Scientist: What is the target?

Colleague: It is bacterial uL6, a protein of the large ribosomal subunit.

Scientist: And the site?

Colleague: It spans a helix, a proline-rich loop and some nearby strands, mixing nonpolar patches with charged side chains. The binder is a 63-residue minibinder with two helices. All structures and binding outcomes here are computed predictions, not measurements.

Scientist: The target sequence is MSRIGKKPITVPGGVKVNLDPKKHRIDIEGPKGKLSYEYRPEVSVQWDESEKRIVCTIPEAQMKLGQMRAYWGTVRSRIQNMVTGVTDGYEKKLEIIGVGWNAQPQGKTLRLNIGYCHPVDLTPPPLVEFAVNGQLVTVQGPDKQAVGEFAAVIRSKRPPEPYNGKGIKYTDEIIIRKQGKVFGS

The starting binder is GDPDYDLAYEYAEWYQIQVEDMERDLRSGRLSAGEQAEVRRALAKFRARYEEELALVRRLAAQ

Predicted structure:
Amino acid sequence: MSRIGKKPITVPGGVKVNLDPKKHRIDIEGPKGKLSYEYRPEVSVQWDESEKRIVCTIPEAQMKLGQMRAYWGTVRSRIQNMVTGVTDGYEKKLEIIGVGWNAQPQGKTLRLNIGYCHPVDLTPPPLVEFAVNGQLVTVQGPDKQAVGEFAAVIRSKRPPEPYNGKGIKYTDEIIIRKQGKVFGS
Amino acid sequence: GDPDYDLAYEYAEWYQIQVEDMERDLRSGRLSAGEQAEVRRALAKFRARYEEELALVRRLAAQ
């Protein structure tokens, strides 16, 4: 049983929708920002301004084709994520665990002091911001993919180590620590 | 001037920087096998994203 891609997307007040069906482009703007998406031409997107709903459809004859249903679901899901992102926003939180390790904002650059002989300086992608509070780094923005990708870049600089518990972890990530030291004999 | 072009260009540059950094990390010799596997998976995803943004930049430049 596949996902139902024709469920309408409710657009809350304060969100502006601009749809160009000839270019297969939708722009969505809200309190948290503006996002644009060039969707698959196989999928029809309609903006019902009176009901404040976006509807994604494919021709009925194509509904039995697995790839067409996949395009349909992907387009609908992406537009839903855009509406959510410009309204509520997305965030990922990371925790830096290590004695003497820290993060410092320097303008638009996130400086990580994480045990290397030099700092690690990271700049976020467009439309992504970060904040530092103690050992907590919060990544925020309207684009779900961009927020997740920058958070993953931050974590990748010192992934959690199972033996000593040091690293940069997502705050909701469960790290199973292994006891004891590895010694050669 | 075209904000769509500017945004696509900024994303392409950002992905390019991340790809170069990941390649440098892999050459460093400091990563465990598990860390190398994580970086290689991320690198593959970011290379694909870079190519997508670069293609968009080229399309917008050609219009």

Each step mutates the parent sequence, meaning the best design so far. What happens with R49D, in the binder's second helix?

Colleague: The variant is far less likely to bind, by the model. Binder R49 lies against target Q145 and forms a salt bridge with target E149. With aspartate there, the model cannot place the binder reliably. The likely reason is that a long, positive side chain gives way to a short, negative one facing an acidic partner. R49 stays.

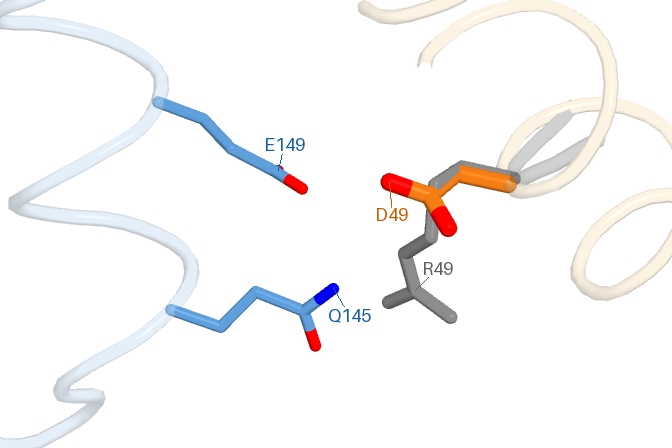
Close-up of R49D laid onto the parent's pose near target Q145 and E149, with the old side chain gray, the new one orange and target residues blue. Dashes in these pictures mark polar contacts in a single prediction; the text goes by what most predictions agree on, which may be fewer bonds.

Scientist: What about D4E/Q18N, both in the first helix?

Colleague: It ranks about the same. Binder E4 keeps the salt bridge that D4 makes with target R25, and its longer side chain also rests against that arginine. Binder Q18 touches target V153, which the shorter N18 only grazes. Both mutations preserve the chemistry, which may be why little changes. Neither is kept.

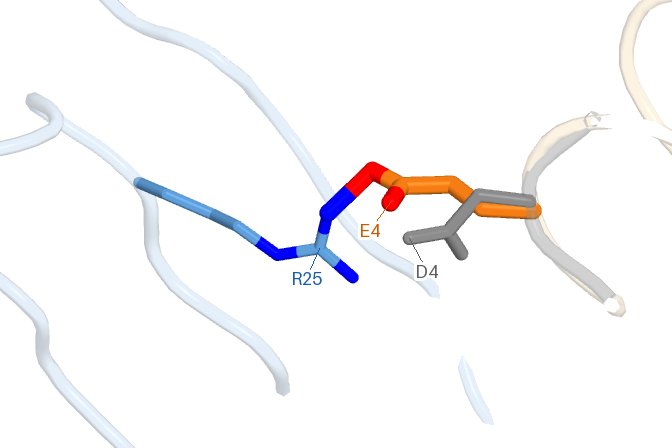
Close-up of D4E with target R25.

Scientist: And W14D/E38F, one in each helix?

Colleague: The modelled interaction gets much weaker. In the parent, binder W14 hydrogen-bonds to the backbone of target T123 and nestles among P124, P125, E149, F150 and V153. Binder E38 forms a salt bridge with target R155. The variant has no dependable placement, so there are no new contacts to read. Trading a large ring for a small acid in a mostly nonpolar pocket looks costly, but the two mutations cannot be judged separately.

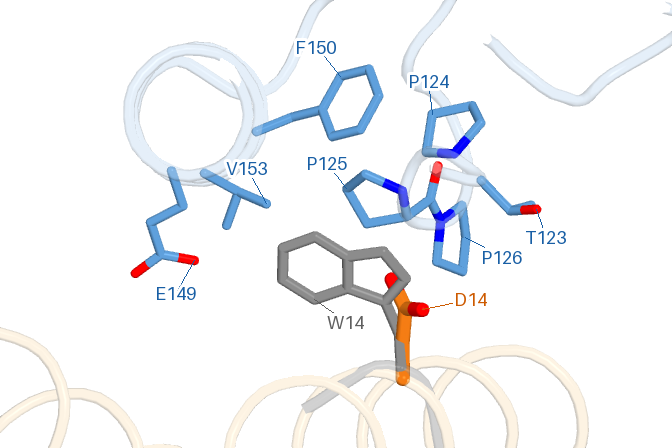
Close-up of W14D laid onto the parent's pose, with target T123, P124, P125, P126, E149, F150 and V153.

Scientist: How does Q18M/R59D fare?

Colleague: It ranks lower. Binder M18 touches target V153 just as glutamine does. Near the end of the second helix, binder R59 has a salt bridge with the target's E38, whereas D59 finds no lasting partner. Elsewhere, binder D21 gains a salt bridge with target K157, and binder W14 loses touch with V153. The charge reversal is a plausible cause, though it is not isolated. The parent sequence stays.

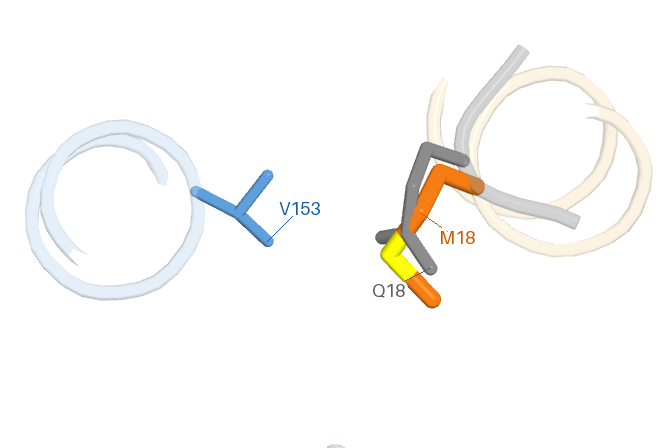
Close-up of Q18M with target V153.

Scientist: What does Y15R/F46W do?

Colleague: The ranking hardly moves. In the first helix, binder Y15 leans on target E149 and hydrogen-bonds to it, and R15 substitutes a salt bridge. In the second, W46 covers target E149 and V153 as F46 does. Elsewhere, binder L7 reaches target L127, and D21 replaces D25 as the binder's partner for target K157. Binder Y11 loses its hydrogen bond to the target P126 backbone, and binder R30 leaves target Y116. Gains and losses may balance, and the pair is not adopted.

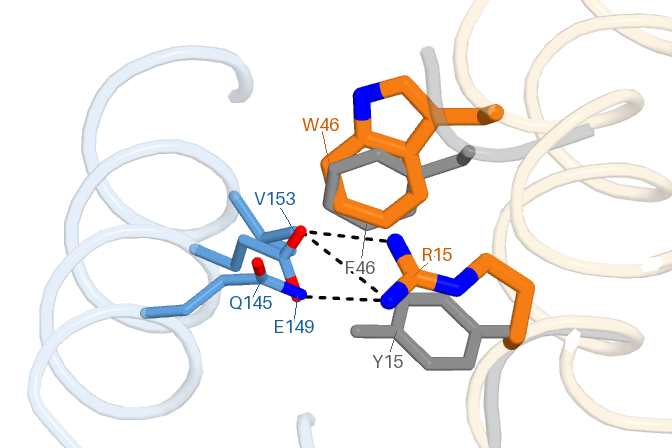
Close-up of F46W and Y15R with target Q145, E149 and V153.

Scientist: And F46E?

Colleague: By the model, binding becomes far less likely. The ring of binder F46 lies across target E149 and V153. Glutamate gives up that contact and puts a negative charge close to E149. Lost nonpolar surface and repulsion probably both contribute, so F46 remains.

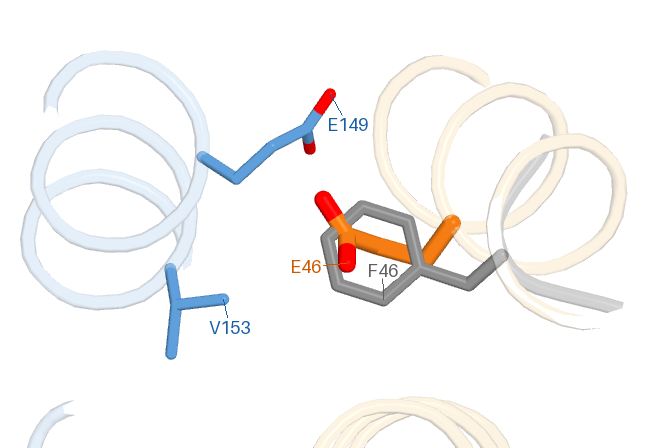
Close-up of F46E with target E149 and V153.

Scientist: What comes of W14Y?

Colleague: The modelled interaction gets weaker. Binder Y14 still meets target P124, P125 and F150, but it misses E149, V153 and the hydrogen bond to the T123 backbone. A new contact between binder E10 and target P126 does not compensate. This suggests that an aromatic ring is not enough: tryptophan's two fused rings span the pocket and present an NH group to the backbone. W14 stays.

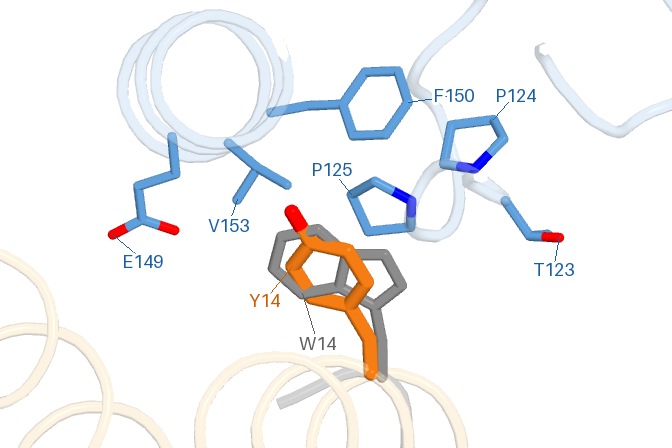
Close-up of W14Y with target T123, P124, P125, E149, F150 and V153.

Scientist: What about D4E by itself?

Colleague: The variant is about as likely to bind as the parent, by the model. Binder E4 again keeps the salt bridge to target R25 and lies along its side chain. The extra carbon brings no evident benefit, and the parent sequence is unchanged.

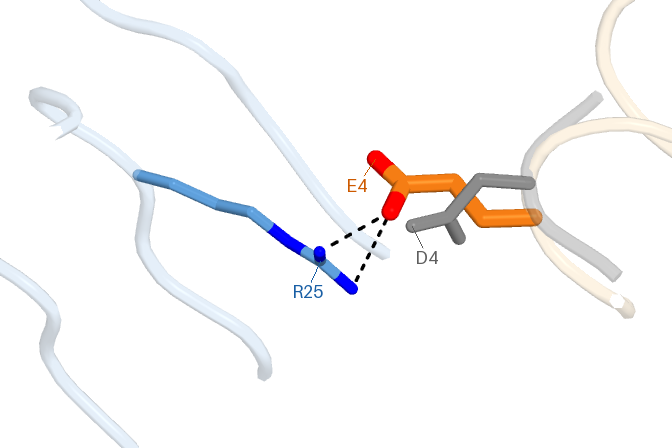
Close-up of D4E with target R25.

Scientist: How does D4M/E38L turn out?

Colleague: It ranks higher and becomes the parent sequence. Binder M4 gives up the salt bridge to target R25 and instead stretches across R25, S36, Y37 and E38 on the target's strands. Binder L38 gives up the bridge to target R155 and settles against S156 and P159. Binder L7 also reaches target L127, and binder L56 meets the target's E38, while binder Q18 loses V153. Exposed salt bridges compete with water, so covering surface with nonpolar side chains may be worth more here. The credit belongs to the pair, since neither mutation appears alone.

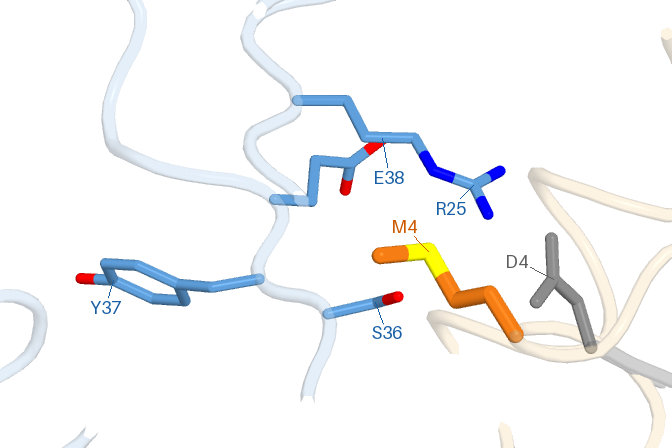
Close-up of D4M with target R25, S36, Y37 and E38.

Scientist: What does A42L do on that background?

Colleague: The modelled interaction gets stronger. Binder A42, in the second helix, makes no consistent contact with the target. Leucine reaches A152 and V153 on the target helix, apparently filling a gap beside two nonpolar residues. It sits between binder L38 and F46, a helical turn from each, extending a hydrophobic stripe. A42L joins D4M/E38L in the parent sequence.

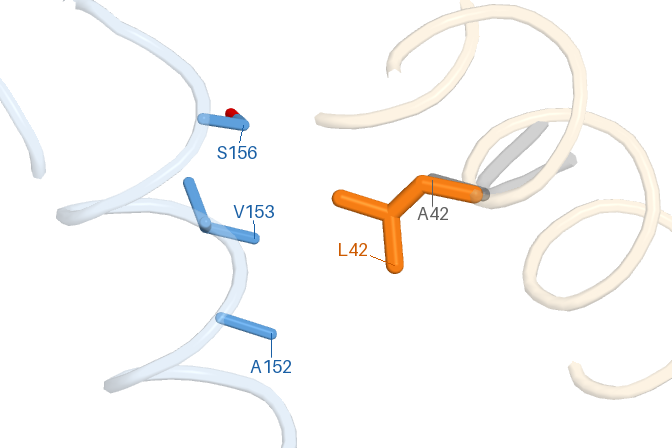
Close-up of A42L with target A152, V153 and S156.

Scientist: And L42F?

Colleague: That ranks lower. Binder F42 keeps target A152 but exchanges V153 for the more polar S156. Binder Y11 gains a hydrogen bond to target D143, without making up the difference. The flat, rigid ring seems to fit this spot less well than branched leucine, so L42 is retained.

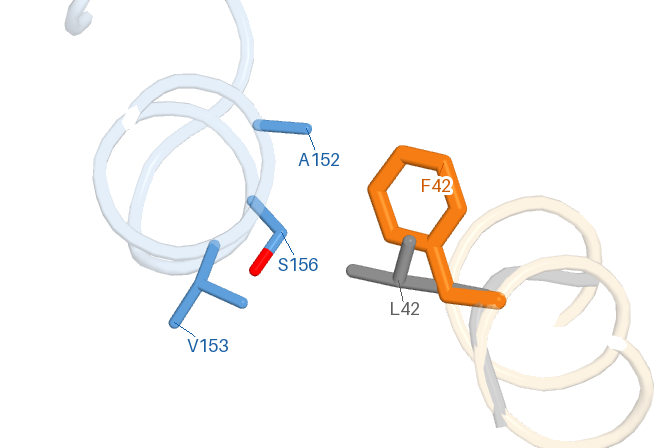
Close-up of L42F with target A152, V153 and S156.

Scientist: What happens with E10L, in the first helix?

Colleague: The modelled interaction is essentially unchanged. Binder E10 only brushes target P126, and leucine makes fuller contact with it. Nonpolar side chains generally suit proline, but this contact may be too peripheral to matter. The mutation is not kept.

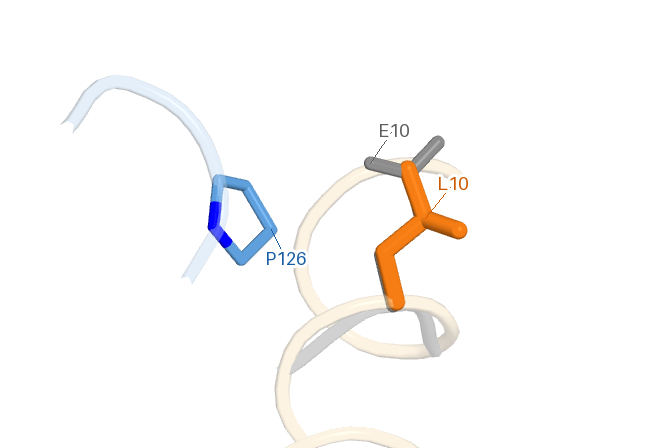
Close-up of E10L with target P126.

Scientist: What about E10D/F46V?

Colleague: It ranks far lower. Binder D10 loses even the faint contact with target P126, and V46 no longer reaches target E149 or V153. The binder shifts on the target, and its W14 also comes away from V153. Valine is nonpolar but probably too short to replace the ring, although this pair alone cannot establish which mutation is responsible. The parent sequence stands.

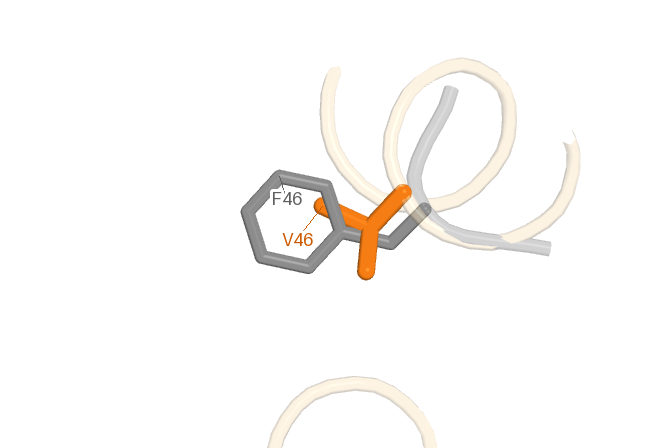
Close-up of F46V with the old binder laid onto the new pose and no target residue near enough to be drawn.

Scientist: And E10A/Y15I?

Colleague: By the model, the likelihood of binding stays about level. Binder A10 skims target P126 much as glutamate does, while I15 loses the tyrosine's contacts with target E149. Binder Y11 moves its hydrogen bond from the P126 backbone to E149, and binder R49 also leans on E149, which may cover the loss. Binder E35 gains a salt bridge with target R158. Neither mutation carries forward.

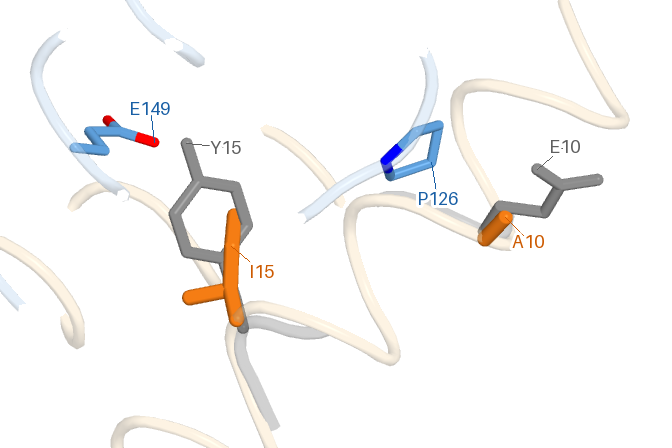
Close-up of Y15I and E10A with target P126 and E149.

Scientist: What does E10D do alone?

Colleague: It ranks alongside the parent, which stays. Binder D10, like E10, makes only glancing contact with target P126. That points to F46V as the main cause of the large drop with E10D/F46V.

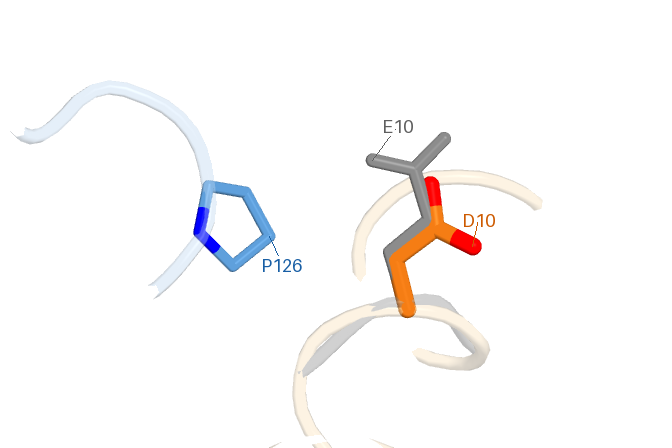
Close-up of E10D with target P126.

Scientist: Which design is best overall?

Colleague: The one carrying D4M/E38L/A42L. It ranks far higher than the start, and its interface is predicted with confidence.

Its sequence is GDPMYDLAYEYAEWYQIQVEDMERDLRSGRLSAGEQALVRRLLAKFRARYEEELALVRRLAAQ

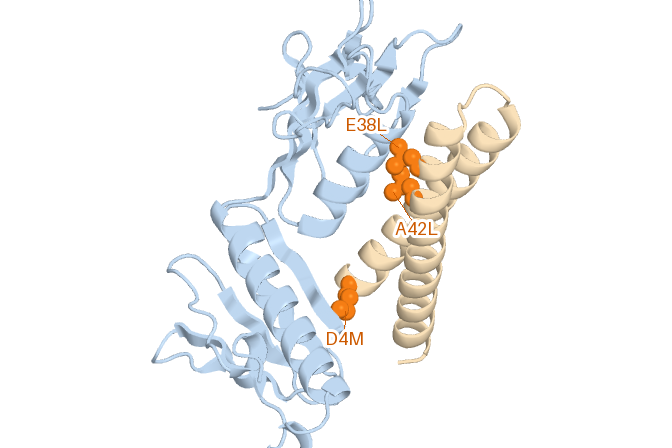
The whole final complex, with the target pale blue, the binder pale orange and side chains that differ from the start as orange spheres.

Scientist: So what does this target want from a binder?

Colleague: The predictions favor a nonpolar core supported by complementary charges. Binder position 14 suits tryptophan, bridging the target's proline-rich loop and helix. Position 46 needs a large aromatic side chain over target E149 and V153, and position 49 favors arginine paired with E149. Leucine at 42 fits against target A152 and V153, and methionine at 4 with leucine at 38 helps as a pair. Binder R59, paired with the target's E38, is probably worth keeping. Position 10 tolerates varied side chains, and 15 appears flexible, though it is only changed alongside other mutations.

The predictions argue against acids at binder positions 46 and 49, where they face target E149, against shrinking the rings at 14 or 46, and against phenylalanine at 42.